We started from a 118-residue nanobody set against a bacterial protein containing a type IV restriction endonuclease Mrr domain.

The target: MGYSSFTLEKVKKQFNLYEENITLFDNINTQPVSAWLDNFLGIGIPLALSSGTEKAKSEFIIAPILFELNQRNIDHFMIYSGKNFDVDFEQGLNGECDFMLSKGKMTRTIESPIVALIEAKDHDIDKYLGQCVAQMVAAQLFNAQEGLTIDTIFGCVTTGETWQFLKLIEKNLLIDKNRYYINNIALLFGVLQKILDIYL

The starting design: QVQLVETGGGLVQPGGSLKLSCAASGSIVSRLAMGWYRQAPGKQRELVATMFGFVSLISEDSVKGRFTISRDNAKNTVYLQMNSLKPEDTAVYYCNAAEPLPDGENYWGQGTQVTVSS

Structure prediction before any mutation:
Amino acid sequence: MGYSSFTLEKVKKQFNLYEENITLFDNINTQPVSAWLDNFLGIGIPLALSSGTEKAKSEFIIAPILFELNQRNIDHFMIYSGKNFDVDFEQGLNGECDFMLSKGKMTRTIESPIVALIEAKDHDIDKYLGQCVAQMVAAQLFNAQEGLTIDTIFGCVTTGETWQFLKLIEKNLLIDKNRYYINNIALLFGVLQKILDIYL
Amino acid sequence: QVQLVETGGGLVQPGGSLKLSCAASGSIVSRLAMGWYRQAPGKQRELVATMFGFVSLISEDSVKGRFTISRDNAKNTVYLQMNSLKPEDTAVYYCNAAEPLPDGENYWGQGTQVTVSS
């Protein structure tokens, strides 16, 4: 069935997760963006919105943000895009993930530890929380199978314009009370960097 | 210390084609976003096309479908293929390489003139 078959209710019941809505990020340091990213998004956002597809939002909004984020943290993280992440077929933890962030070395195969999953959608973030959580659970299992003790996985469901963050620690699924928006990209970048700082 | 050398500009008739090349040299070229800007007389420099990783972006509807950006990583060279050229495409075309960082460097070529005239 795969990640896309999970609703939030189904993933919580199947993996015995405890949901809580909290403020995930305090004292966010806003991060200015490069002139390049500013210029790219000035063109990319209208292009993505006119087509309205999740592929256009992924390519013209989300990917350039993640590219700059990766360059700010060069040699510390690897980004996998559009990669199958098959961890446990019996549990339905299989399928394509839009973006995965790893502390592993740059290789052709997915390397542990996986630290964050980002799921791009064209609309209705709440509908896709279950899919993102399933990917986060898969990342916990993948890291554990590799003998790693990474206990925190982050997730995000985003339309490019709106960004909803999640955190998974053991069985505790923490959903951010706040959403972040592309019209305040310095704050969004501050949140993204704060996540990465945990693993540096 | 990135240097950019543009070639391929010139005079062409409406409907014609040109292929611009930008060869980059320097120690961090693979980490840069590469692209093309243009500046017509009396106008501000505007983005024409850029690419990073597997993603390319063409800036406006007026050039969409006529211009294509590509990259040869082995040669550290980015290309702008310009087809169906129109007089309004007349401008100096600049290669750009950008560090995608808040205080990142922007590297510019000297520019190459493209003139579309009958």

Every structure and outcome here is a computed prediction, untested by experiment. Numbering runs sequentially along each chain, with no antibody scheme.

The nanobody sat on a mostly helical patch. Its CDR2 loop laid Phe52 and Leu57 against hydrophobic target residues, including Phe40, Phe60 and Phe67. Ala33 in CDR1 met the target's Trp36, while Pro100, Leu101 and Pro102 in CDR3 stretched from there to the target's Arg72. We will call the best design at any moment the reference.

## Step 1: position 57

The leucine 57 to isoleucine variant looked like a better binder than the starting reference in the model, and replaced it. Both side chains touched the target's Phe40, Ile43, Leu47 and Phe60. The different branching may have resettled CDR2: its Thr50 gained a hydrogen bond to the target's Trp36, although its Phe52 lost some packing.

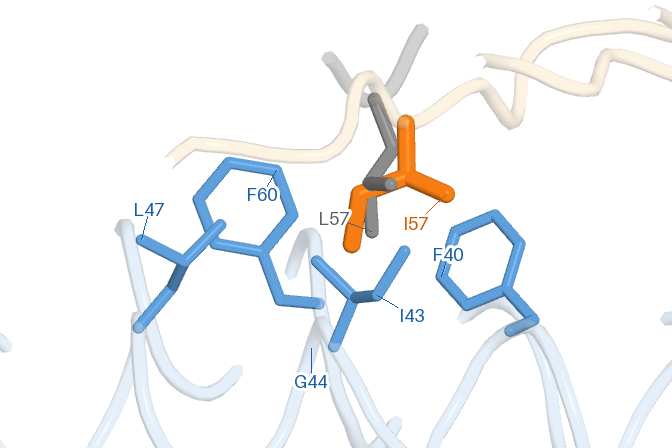
Leucine 57 (gray) to isoleucine (orange), with target residues including Phe40 and Phe60 in blue. Each close-up shows one of several predicted models, with close polar atoms joined by dashes; only those that persist from model to model count as bonds in the text.

## Step 2: positions 54 and 59

Phenylalanine 54 to tyrosine with serine 59 to methionine, both in CDR2, was predicted to bind far more favorably and became the reference. The pose shifted. Where serine had grazed the target's Ile43, the longer, oily methionine lay against its Phe40 and Phe60. The ring at 54 moved from the target's Phe67 to its Ser81. This step alone could not divide the credit.

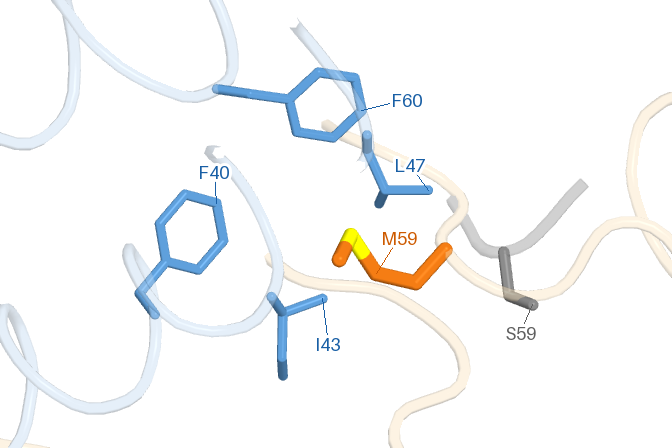
Serine 59 to methionine near the target's Phe40 and Phe60, with the old binder overlaid on the new pose.

## Step 3: positions 33 and 54

The predicted effect of alanine 33 to glycine with tyrosine 54 to phenylalanine was much weaker binding. Either ring reached the target's Ser81, but glycine only brushed its Trp36. Lost packing there was a possible cause, though neither mutation was isolated.

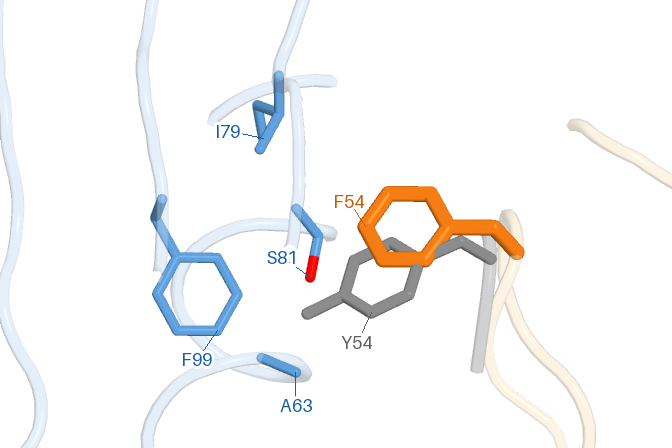
Tyrosine 54 to phenylalanine, with the target's Ile79, Ser81 and Phe99.

## Step 4: position 54

The tyrosine 54 to serine form was predicted to perform on a par with the reference, which we kept. Serine gave up the contact with the target's Ser81, suggesting that the ring contributed little here.

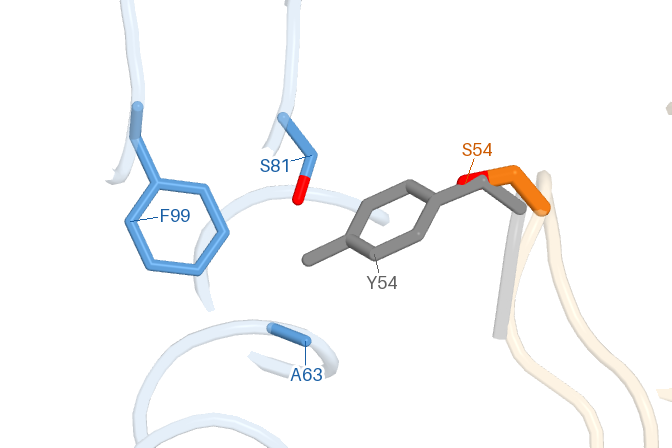
Tyrosine 54 to serine, near the target's Ser81.

## Step 5: positions 50 and 52

With threonine 50 to leucine and phenylalanine 52 to asparagine, modelled binding dropped sharply. No reliable pose emerged. In CDR2, Thr50 had only skimmed the target, whereas Phe52 had nestled among the target's Trp36, Phe40, Ala63, Pro64 and Phe67. A small polar amide would probably fill that hollow poorly.

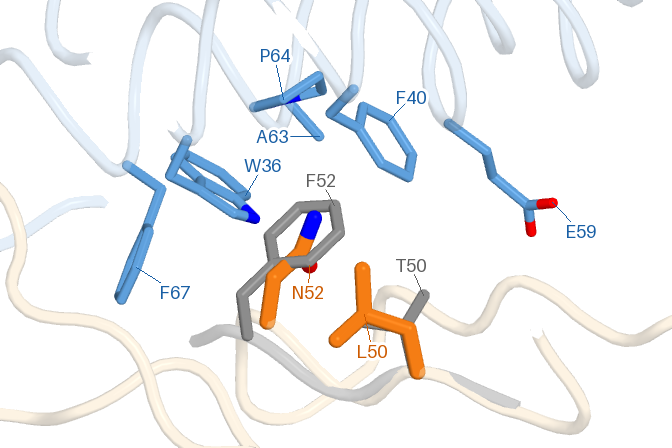
Threonine 50 to leucine and phenylalanine 52 to asparagine, overlaid on the earlier pose by the target's Trp36 and Phe40.

## Step 6: positions 53 and 100

Glycine 53 to valine with proline 100 to asparagine looked like a far worse binder in the model, which could not place it confidently. The proline had rested on the target's Trp36, Phe67, Glu68 and Gln71, and the glycine had just reached that same Phe67. Losing the ring or crowding CDR2 could have been responsible.

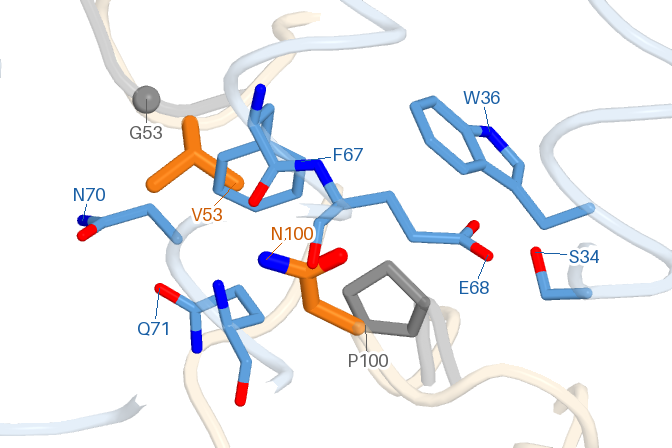
Glycine 53 to valine and proline 100 to asparagine, overlaid on the earlier pose by the target's Phe67 and Gln71.

## Step 7: positions 32 and 57

Leucine 32 to phenylalanine with isoleucine 57 to leucine was predicted to bind more favorably than the reference, and both mutations were carried forward. The restored leucine kept the target's Glu59 and Phe60 and added its Phe40, while CDR1 position 32 stayed at the fringe. Perhaps leucine suited the shifted pose, though the new phenylalanine may also have helped.

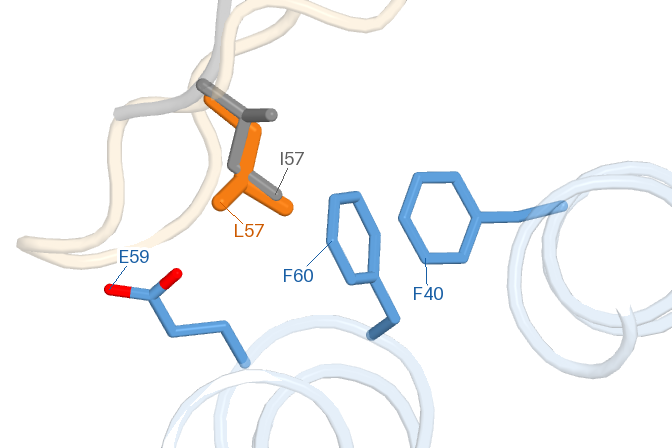
Isoleucine 57 to leucine, with the target's Phe40, Glu59 and Phe60.

## Step 8: positions 31 and 57

The expected effect of arginine 31 to lysine with leucine 57 to methionine was weaker binding. Lysine preserved CDR1's backbone hydrogen bond to the target's Gln71, and methionine kept leucine's partners, so the contacts did not explain the loss.

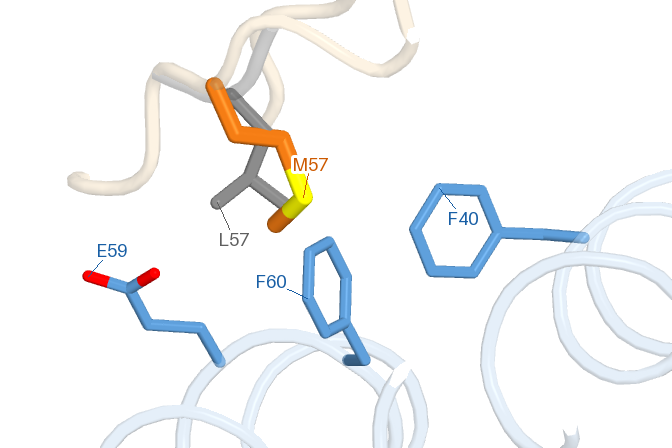
Leucine 57 to methionine, beside the target's Phe40, Glu59 and Phe60.

## Step 9: positions 33 and 54

This time, alanine 33 to glycine with tyrosine 54 to phenylalanine performed on a par with the reference in the model, and was not adopted. Glycine again barely reached the target's Trp36, but phenylalanine now lay against its Ile79, Ser81 and Phe99, where tyrosine had no lasting contact. That packing may have compensated.

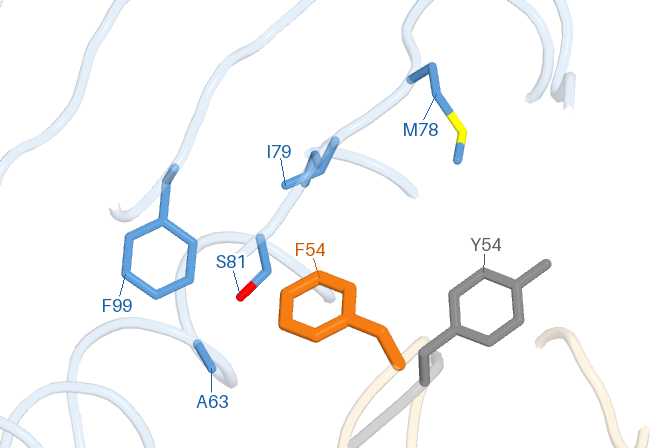
Tyrosine 54 to phenylalanine, among the target's Ile79, Ser81 and Phe99.

## Step 10: positions 52 and 57

With phenylalanine 52 to tyrosine and leucine 57 to glutamine, predicted binding fell steeply, and the pose was uncertain. Both original side chains had leaned on the target's Phe40 and its aromatic neighbours, where polar groups would probably be costly to bury.

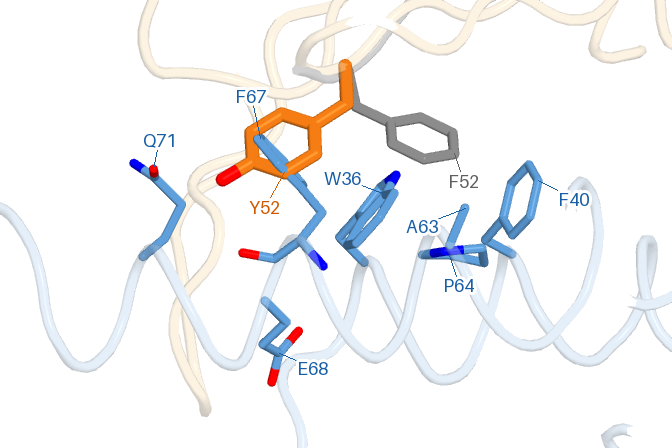
Phenylalanine 52 to tyrosine, overlaid on the earlier pose by the target's Trp36, Phe40 and Phe67.

## Step 11: positions 59 and 101

Methionine 59 to serine with leucine 101 to threonine looked like a much poorer binder in the model. Threonine still met the target's Arg72, but serine fell short of its Phe40 and Phe60, making position 59 the likelier cause.

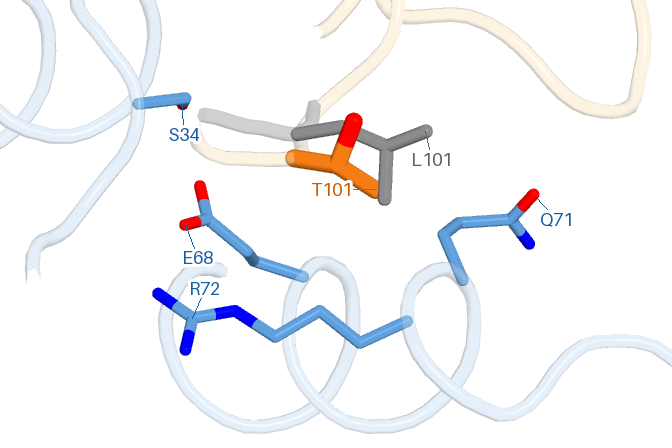
Leucine 101 to threonine, near the target's Gln71 and Arg72.

## Step 12: positions 57 and 99

Leucine 57 to proline with glutamate 99 to aspartate was computed to bind far less favorably, without a dependable pose. The CDR3 glutamate had merely grazed the target's Ser34. Proline may have distorted CDR2 while removing leucine's hold on the target's Phe40 and Phe60.

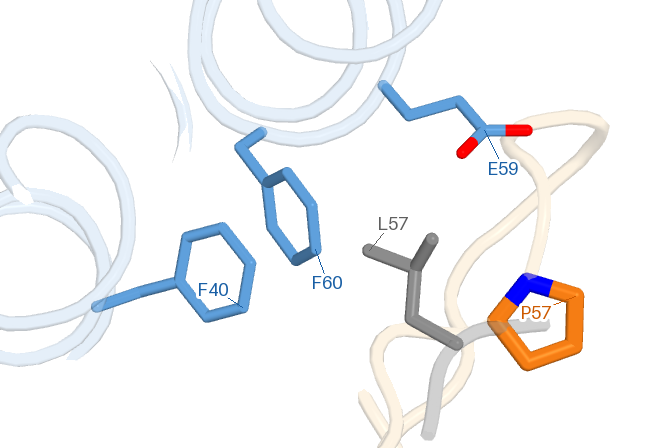
Leucine 57 to proline, overlaid on the earlier pose by the target's Phe40 and Phe60.

## Step 13: positions 52 and 101

The computed effect of phenylalanine 52 to tyrosine with leucine 101 to threonine was far weaker binding. Tyrosine hydrogen-bonded to the backbone of the target's Glu59 but lost its Ala63, and threonine came away from its Arg72. The new bond apparently did not repay the lost packing.

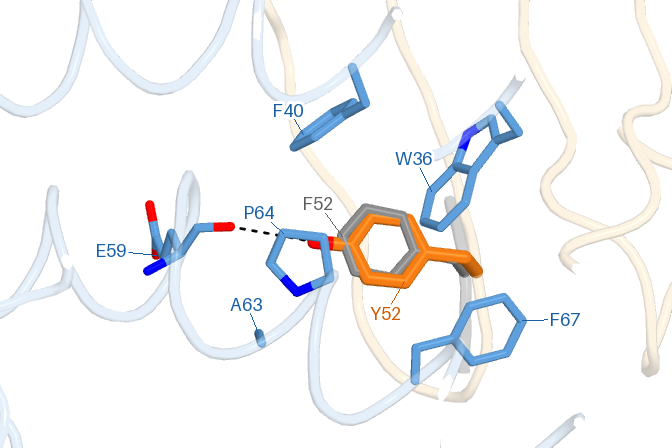
Phenylalanine 52 to tyrosine, with the target's Trp36, Glu59 and Ala63.

## Step 14: position 59

Alone, methionine 59 to serine was predicted to perform far worse than the reference. Its packing against the target's Phe40 and Phe60 vanished, and the binder's Leu57 lost the target's Glu59. This isolated methionine's value and suggested that it drove the gain in step 2.

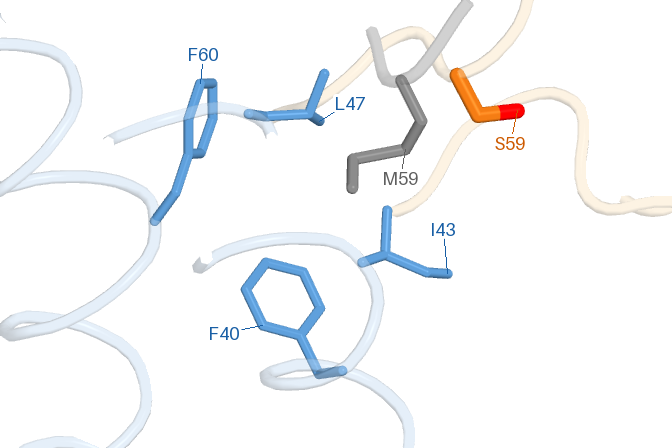
Methionine 59 to serine, beside the target's Phe40 and Phe60.

## Step 15: positions 33 and 101

With alanine 33 to glutamate and leucine 101 to valine, modelled binding dropped heavily, leaving no trustworthy pose. Glutamate may have forced a charge against the target's Trp36, while the shorter valine may have missed its Arg72.

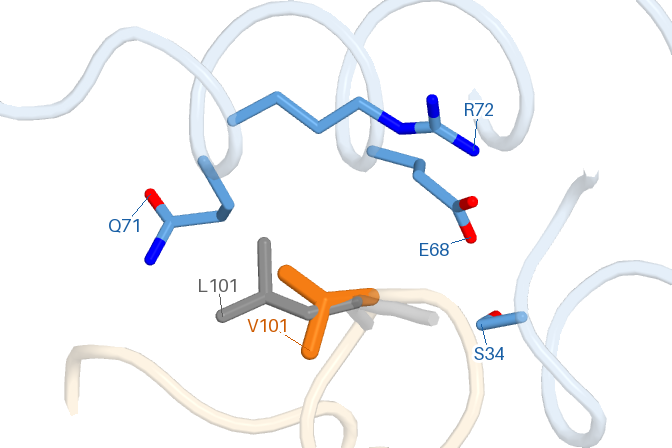
Leucine 101 to valine, overlaid on the earlier pose by the target's Arg72.

## Step 16: positions 33 and 53

Alanine 33 to arginine with glycine 53 to isoleucine looked like a far worse binder in the model, with no settled placement. The small originals had sat by the target's Trp36 and Phe67, respectively, so crowding was plausible at either site.

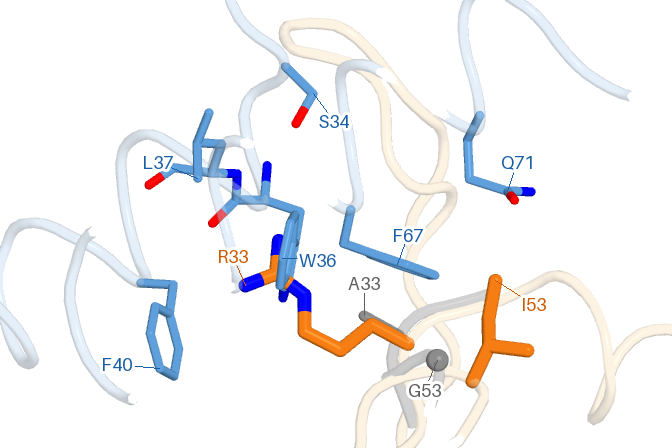
Alanine 33 to arginine and glycine 53 to isoleucine, overlaid on the earlier pose by the target's Trp36 and Phe67.

## Step 17: positions 33 and 99

Alanine 33 to phenylalanine with glutamate 99 to leucine was predicted to bind much less favorably, and the pose was unresolved. Even a hydrophobic ring may be too large where a methyl had met the target's Trp36, though losing the glutamate could also have mattered.

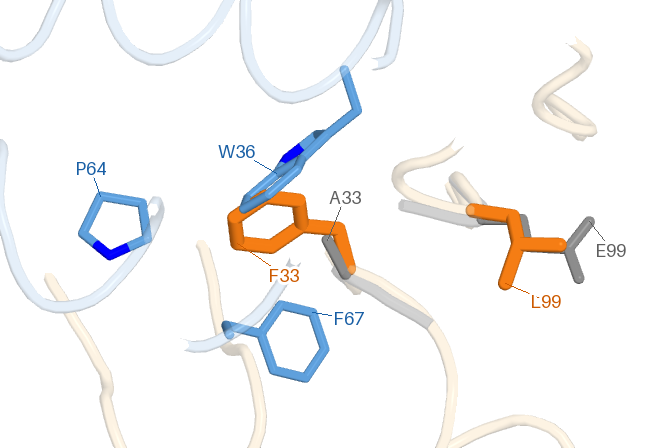
Alanine 33 to phenylalanine and glutamate 99 to leucine, overlaid on the earlier pose by the target's Trp36 and Phe67.

## Step 18: positions 31 and 100

The predicted effect of arginine 31 to asparagine with proline 100 to asparagine was much weaker binding, with no convincing pose. A backbone hydrogen bond to the target's Gln71 need not require arginine, so suspicion fell on losing proline's rigid ring against its Trp36 and Phe67.

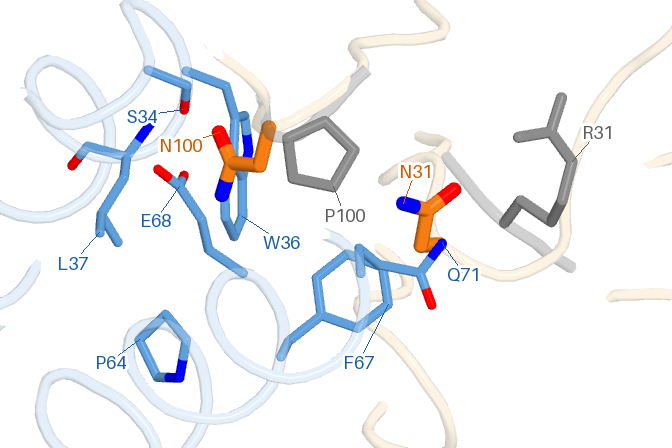
Arginine 31 to asparagine and proline 100 to asparagine, overlaid on the earlier pose by the target's Trp36 and Gln71.

## What the target wanted

The best design came from step 7 and was predicted to bind far better than the start. It carried leucine 32 to phenylalanine, phenylalanine 54 to tyrosine and serine 59 to methionine.

The final design: QVQLVETGGGLVQPGGSLKLSCAASGSIVSRFAMGWYRQAPGKQRELVATMFGYVSLIMEDSVKGRFTISRDNAKNTVYLQMNSLKPEDTAVYYCNAAEPLPDGENYWGQGTQVTVSS

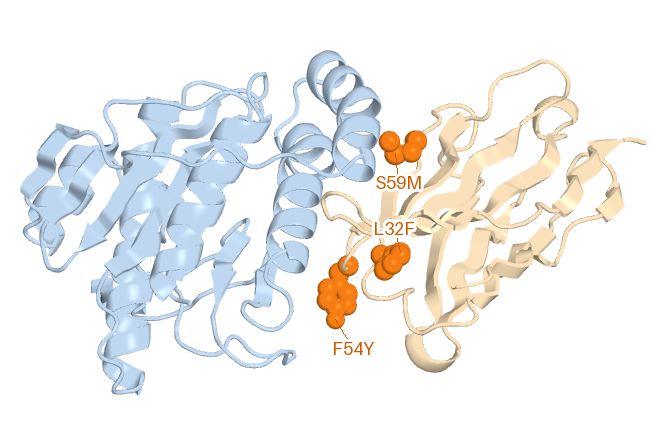
The final complex, with the target pale blue, the binder pale orange and side chains differing from the start as orange spheres.

The predictions favored hydrophobic cover for the target's Trp36, Phe40, Phe60 and Phe67. The clearest case was the binder's Met59, long enough to reach rings that serine could not. Alongside it, they favored a binder with a plain aromatic ring at 52, a branched aliphatic chain at 57, a small residue at 33, proline at 100, and Leu101 and Pro102 against the target's Arg72. Binder position 54 was more forgiving.

They disfavored shortening the binder's Met59 to serine, polar groups at 52, 57 or 100, proline at 57, and bulk at 33 or 53. All but the first of those warnings came from paired mutations, so the blame at any one position remained an inference.